User: Which surface of the target does this binder cover? The target is a MarR family DNA-binding transcriptional regulator from Caulobacter, and the binder is an 89-residue minibinder.

Target: MTPPDQPSPPDAEADVDQGRPLTADDYQALGEFRRAIRQFLAFSEEGARAYGLTSQQHQALLTIKAHPGPDPISIGDLAQSLLIKNHSAVELVARLIERDLVSRRDDDADRRRVVLELRPRGADILETISRRNLGQLRRGADILAEIIEAAHRAAPPSP

Starting binder: MSFEEKLEEMFEEVKRKFKEGEPSESVILDFFVDKYREFPPEDQKKASKLFREFLKEYAKENPEYKEDLAEYIEVSDEEFDEFWEEFEE

The predicted pose of the binder on its target:
């Protein structure tokens, strides 16, 4: 226990305590949070693999579905959202088309560009994976809430 | 027909389509959808890498399309290898 500093105002404790030593509970909370994230990502990858999708193929379907309208998503938009090069996005899209998960057409505004839509099979697979992932996220949120509550439980109030 | 001969025939067809109009994503995508899949899986990675080099050479010879093609050429070997590993999961 470190000695108290020069007196601070009593209500200053509502501010972040800069420079205070981190506790074992602080490190445990950070570790448990990172574990929960890692578990969710592994769960998501397992679900995508069960339908024969790589993680990147799953993310592509989600990005196409989540793209704000009204204009359809282009290959360039997909690449930008996935943080990959257009070269990689074209190969990725080609695999999705081959599997009848995505369809393509030339962009009406710029015929040198290709725009994308989910096929019914792609939309169905994505919905199934997404429902599974949302269920796991709700469970993860419950675990995190439990961890936070346990960390805050029940030191008696100061007199 | 050897891998190299088949690939060269495919590159000539892409070049022909580019010359009939202008370089487009649709022509590039067709390479990966229609013809590329005729290679065995072990050759597909090599064909993709060589196609990128073909596009680099085309852009040099046709500088008016250099910017249009840049988005398909500029990928590092490390980025390509990482992407390809996920492709084969």
């Amino acid at each position: 226990m470190t000695p108290p500093d020069q007196p601070s105002p009593p209500d200053a404790e509502a501010d972040v305590d800069q420079g205070r030593p981190l506790t074992a509970d602080d490190y445990q909370a950070l570790g448990e949070f990172r574990r929960a994230i890692r578990q969710f990502l592994a769960f998501s990858e397992e679900g995508a693999r069960a339908y024969g999708l790589t993680s990147q193929q799953h993310q592509a379907l989600l990005t196409i579905k989540a793209h704000p309208g009204p204009d359809p998503i282009s290959i360039g938009d997909l690449a930008q959202s996935l943080l990959i090069k257009n070269h990689s996005a074209v190969e990725l899209v080609a695999r999705l088309i081959e599997r009848d998960l995505v369809s393509r057409r030339d962009d009406d505004a710029d015929r040198r560009r290709v725009v994308l839509e989910l096929r019914p099979r792609g939309a169905d697979i994505l919905e199934t994976i997404s429902r599974r992932n949302l269920g796991q996220l709700r469970r993860g949120a419950d675990i995190l809430a439990e961890i936070i509550e346990a960390a805050h439980r029940a030191a008696p109030p100061s007199p | 027909m050897s891998f190299e001969e088949k690939l060269e025939e495919m590159f000539e067809e892409v070049k022909r389509k580019f010359k009939e109009g202008e370089p487009s994503e649709s022509v590039i995508l067709d390479f990966f959808v229609d013809k590329y899949r005729e290679f065995p899986p072990e050759d597909q990675k090599k064909a993709s890498k060589l196609f990128r080099e073909f596009l680099k050479e085309y852009a040099k010879e046709n500088p008016e399309y250099k910017e249009d093609l840049a988005e398909y050429i500029e990928v590092s070997d490390e980025e390509f290898d990482e992407f390809w590993e996920e492709f084969e999961e």

Model: It mainly covers a target helix and the neighbouring strands. Nonpolar V90, V93, A94, I97 and V114 form a patch bordered by the target's H87, E91, R95, E98, R104, R112 and R113. All structures and binding effects here are computed estimates, not measurements.

User: Does D68S+E79H+E86Y in the binder tend to improve or spoil binding?

Model: It is predicted to spoil it badly. Binder D68, in helix 4, forms a salt bridge with target R112, while in helix 5, E79 grazes target K85 and E86 rests against target Q56. Removing these acids plausibly hurts beside a basic surface, but the variant has no reliable placement, so its contacts are unknown. The starting design stays.

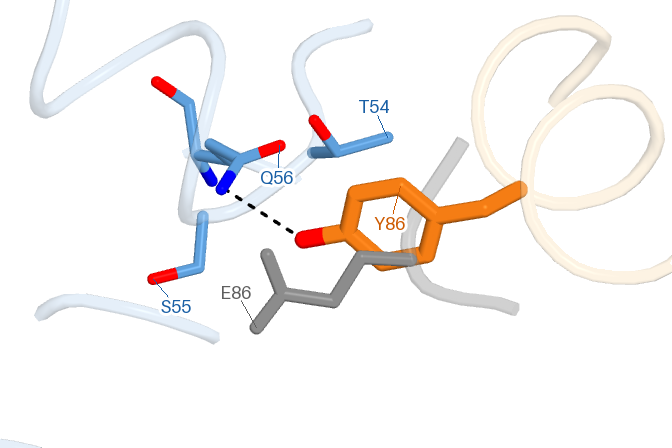
E86Y near target T54, S55 and Q56, with the old side chain gray, the new one orange and target residues blue. These views use one predicted model apiece and draw its polar contacts as dashes; the discussion ignores those that don't recur across predictions.

User: Is E25W+S26E+I28A likely to gain or lose affinity?

Model: It is likely to lose a great deal, with no convincing complex predicted. All three sit in binder helix 2. E25 pairs with target R113 and hydrogen-bonds to the backbone of V114, S26 hydrogen-bonds to target R104, and I28 brushes target V90. Tryptophan cannot replace an acid in those bonds, which may explain part of the loss.

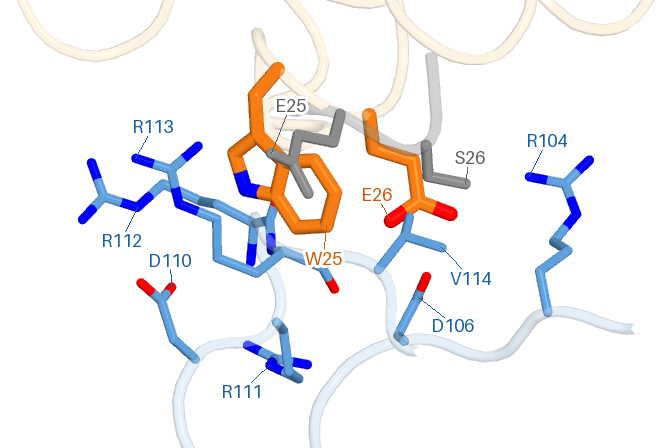
E25W+S26E laid onto the earlier pose, near target R104, D106, R113 and V114.

User: With S48R+R52Y+E74G, would you call the binder stronger or weaker?

Model: Stronger, by prediction. In binder helix 3, the hydrogen bond from S48 to target E91 becomes a salt bridge from R48. Where R52 only skims target H87, Y52 lies against it and also hydrogen-bonds to E91. The loop position 74 stays peripheral. Better pairing with E91 is a plausible cause, though no substitution is isolated. This becomes the best design so far, and all three carry forward.

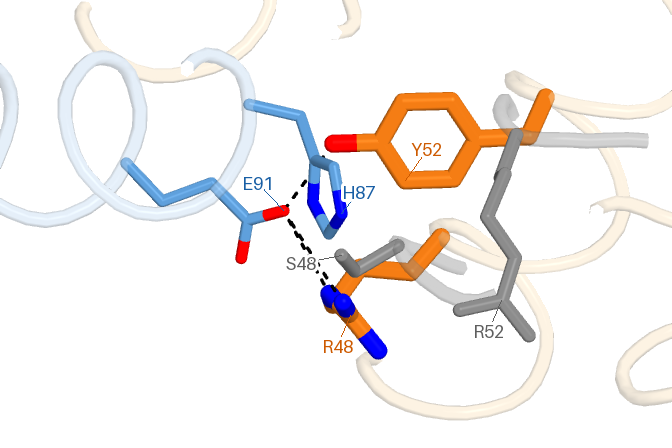
S48R+R52Y beside target H87 and E91.

User: How does L29V+D30S+Y52K+E79A change binding?

Model: It sharply erodes predicted binding against the best design so far. Binder L29 nestles into the target's nonpolar patch, where shorter valine may leave a gap. The other substitutions remove the ring at 52 and the acids that pair with target R104 and K85. No dependable pose emerges to separate these effects.

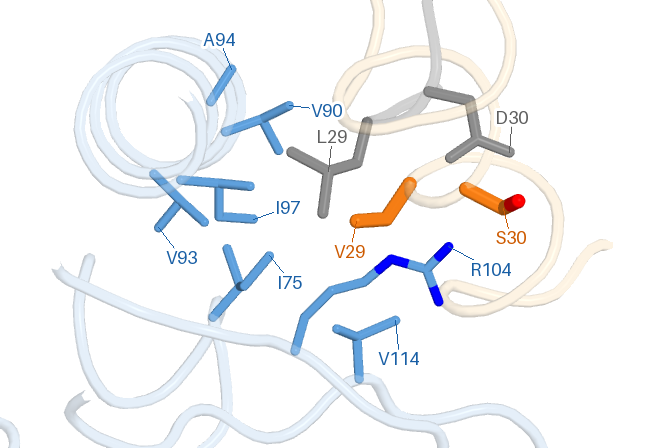
L29V+D30S near target V90, V93, I97, R104 and V114.

User: Does F32L+R37H+F83L improve or spoil binding?

Model: It is expected to spoil it severely. Binder F32 lies against target E91, R37 forms a salt bridge with target E98, and F83 leans on target H87. Two flat rings and a dependable positive charge disappear together, which could matter, although the variant's position is too uncertain to show new contacts.

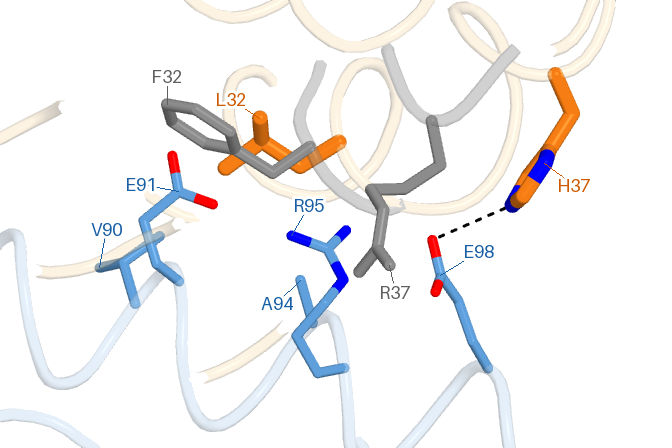
F32L+R37H near target E91, A94, R95 and E98.

User: Would E25L+I28S+R37L+F83I gain or lose affinity?

Model: It would probably lose heavily, and its docking is unresolved. Leucines at binder positions 25 and 37 cannot make the salt bridges to target R113 and E98. Serine at 28 puts a polar group near target V90, and isoleucine at 83 removes the ring beside target H87. Any of these could contribute.

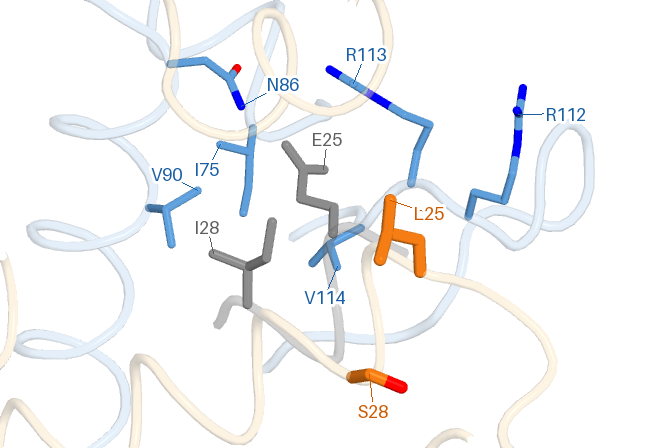
E25L+I28S laid onto the earlier pose, near target N86, V90, R113 and V114.

User: Is L29I+R48P+G74E a stronger or weaker binder?

Model: Much weaker in the prediction. Binder I29 keeps target V90, R104 and V114 and reaches I75, but loses V93, A94 and I97. Isoleucine branches closer to the backbone than leucine, so it may fit this patch less well. P48 gives up the salt bridge to target E91 and could distort helix 3, while E74 finds no lasting partner.

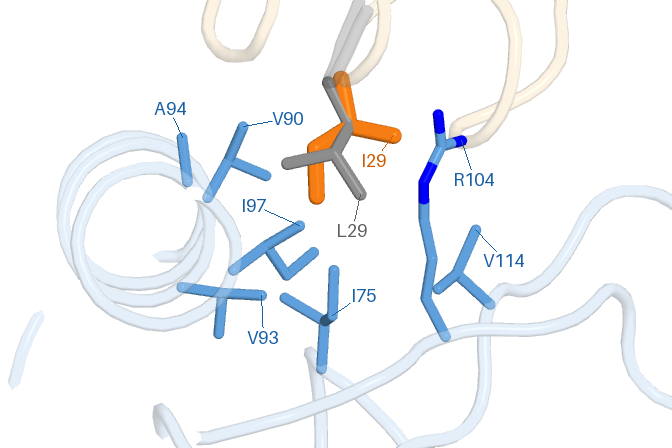
L29I among target I75, V90, V93, A94, I97 and V114.

User: What does S26R+Y36L+R37Q+F83W do to binding?

Model: It greatly erodes modelled binding. Binder R26 gains a salt bridge to target D106, where serine makes only light contact, but also approaches the like charge of target R111. Q37 loses the salt bridge to target E98, and L36 and W83 lose touch with target R95 and H87, respectively. The new ion pair apparently cannot offset the rest.

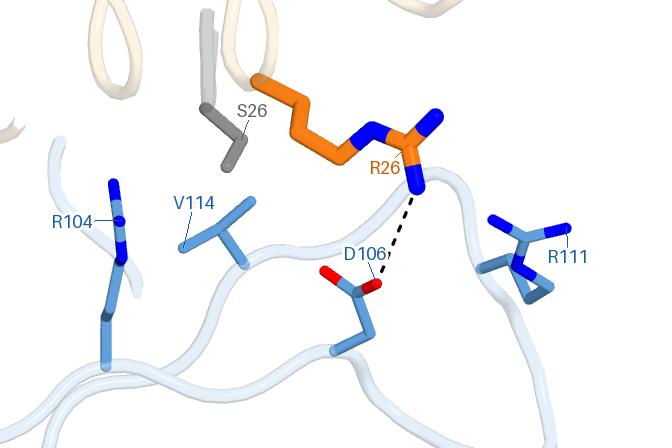
S26R near target R104, D106, R111 and V114.

User: Does I28L+L29Q+Y72M+F83M tend to improve or spoil binding?

Model: The prediction is that it spoils it badly, leaving no trustworthy pose. Binder Q29 would put a polar amide into the target's nonpolar patch, which is usually costly. The methionines replace rings that lie against target R113 and H87, while I28L is a milder change near target V90.

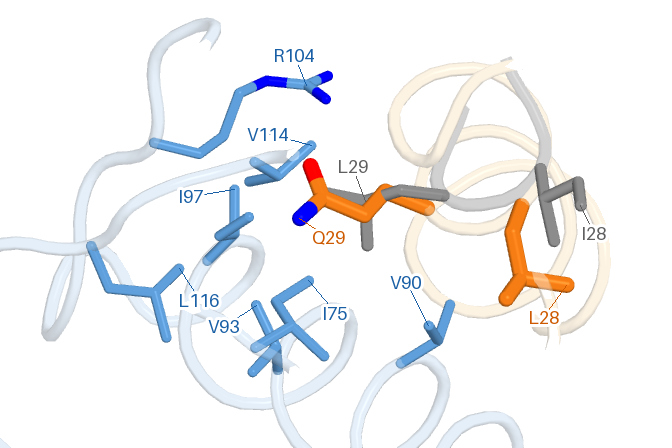
L29Q+I28L laid onto the earlier pose, near target V90, V93, I97 and V114.

User: Is F32Y+Y36Q+Y72F+E79P likely to gain or lose affinity?

Model: It is likely to lose some. Binder Y32 keeps phenylalanine's contacts and adds target V90, and Q36, like the tyrosine, hardly engages the target. F72 stays against target R113 but loses a backbone hydrogen bond to N86. P79 drops the salt bridge to target K85, although binder E78 takes it over. These mixed changes leave the cause unclear.

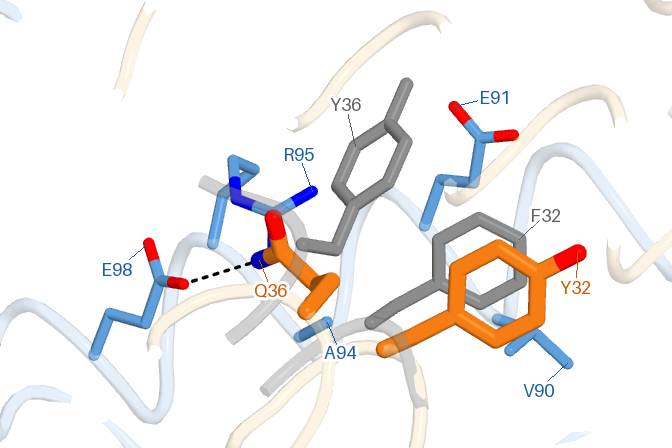
F32Y+Y36Q near target V90, E91, R95 and E98.

User: Would you call E25K+E71D+Y72V+G74D stronger or weaker?

Model: Far weaker, as modelled, and the binder shifts. Binder E25 and E71 both form salt bridges with target R113, and both bridges vanish. K25 only hydrogen-bonds to the backbone of target R112, and the shorter D71 meets target N86 instead. V72 and D74 merely graze target H87. Reversing a charge beside the target's arginines is a likely contributor.

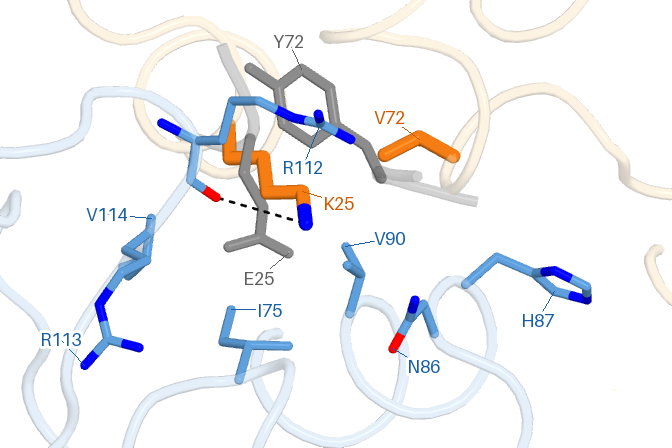
E25K+Y72V near target N86, H87, V90, R112 and R113.

User: How does S24V+F32L+V75A affect binding?

Model: It erodes computed binding by a wide margin. Binder L32 only brushes target V90, E91 and A94, whereas phenylalanine sits firmly against E91. V24 loosens the contact with target R112, and A75 loses a faint one with target K85. Leucine may be too small to span this part of the target helix, though it is never tested alone.

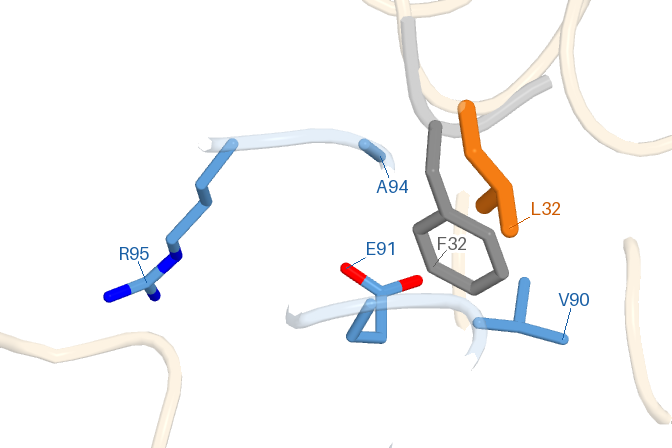
F32L beside target V90, E91, A94 and R95.

User: Does S26W+L29F+F32N improve or spoil binding?

Model: It is predicted to spoil it severely, with no settled binding position. Large rings at binder positions 26 and 29 might crowd target R104, V114 and the nonpolar patch. Meanwhile, small, polar N32 removes the aromatic surface that lies against target E91.

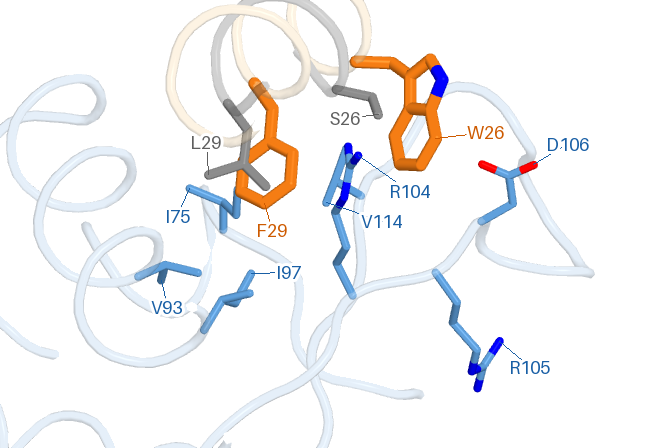
L29F+S26W near target V93, I97, R104, D106 and V114.

User: Would L29W+I73H+G74Q gain or lose affinity?

Model: A large loss is expected, and the variant cannot be placed with confidence. Tryptophan may be too bulky for the space binder L29 fills. Histidine replaces I73, which touches target H87 and shares a backbone hydrogen bond with it, and glutamine at 74 restricts the loop near target K85 and N86.

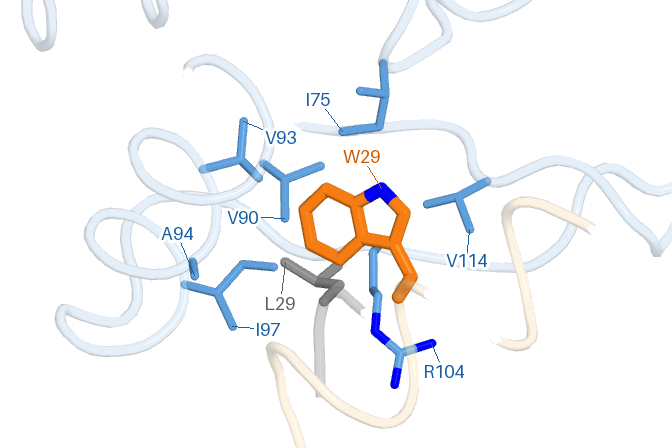
L29W among target V90, V93, A94, I97 and V114.

User: Is D30Q+F32W+D68E+I73L stronger or weaker?

Model: Stronger, according to the prediction. Binder W32 keeps the contact with target E91 and extends to A94, while Q30 swaps a salt bridge with target R104 for a hydrogen bond. E68 loses the salt bridge to target R112, and L73 loosens its hold on target H87. The broader ring may help, but the contacts do not fully explain the gain. This is now the best design so far, and all four carry forward.

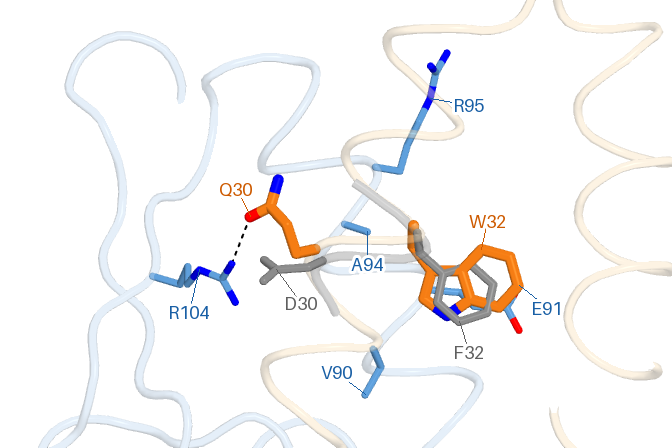
F32W+D30Q near target E91, A94, R95 and R104.

User: How does W32E+R37V+Y72F+F87N change binding?

Model: It strongly erodes predicted binding, and no credible pose remains. Binder E32 would replace a broad ring with an acid beside target E91, inviting repulsion. F72 removes the hydroxyl from a tyrosine that now lies against target H87 and V90. Binder R37 and F87 touch the target only lightly, so their roles are unclear.

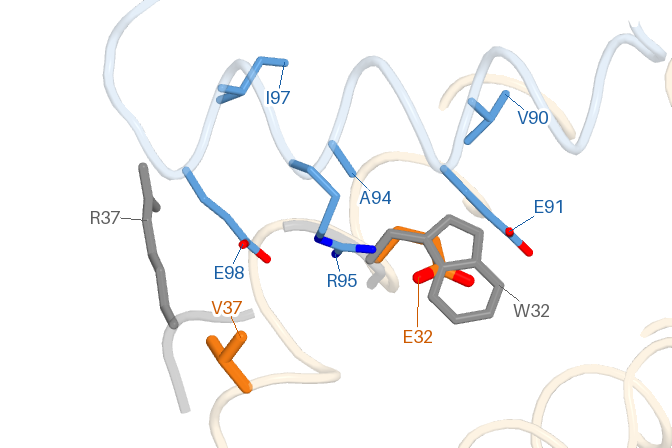
W32E+R37V near target E91, A94, R95 and E98.

User: Which design is best overall?

Model: The one combining S48R+R52Y+E74G with D30Q+F32W+D68E+I73L. It is predicted to bind far better than the start, with a confidently modelled interface.

Final binder: MSFEEKLEEMFEEVKRKFKEGEPSESVILQFWVDKYREFPPEDQKKARKLFYEFLKEYAKENPEYKEELAEYLGVSDEEFDEFWEEFEE

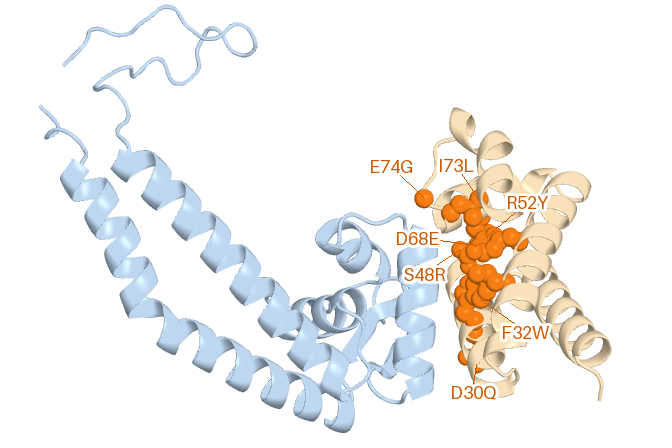
The whole final complex, with the target pale blue, the binder pale orange and the side chains that differ from the start as orange spheres.

User: What does this target want from a binder?

Model: The predictions favor leucine at binder position 29, seated among target V90, V93, A94 and I97, with V33 and Y36 extending the cover along that helix. They favor a large aromatic at 32, tryptophan in the best design, against target E91 and A94, with R48 and Y52 supplying a positive charge and a hydroxyl for E91.

Around the edge, they favor rings at binder positions 72 and 83 against target H87, hydrogen-bonding groups at 26 and 30 for target R104, and an acid at 71 for the arginine-rich loop. Binder E25 is also worth keeping, although it ends up against target I75 and V90 without its earlier salt bridge.

They disfavor resizing or reshaping position 29 or making it polar, shrinking the ring at 32, placing an acid beside target E91, and crowding positive charge against the target's arginines. Every design changes several positions at once, so each of these preferences is an inference.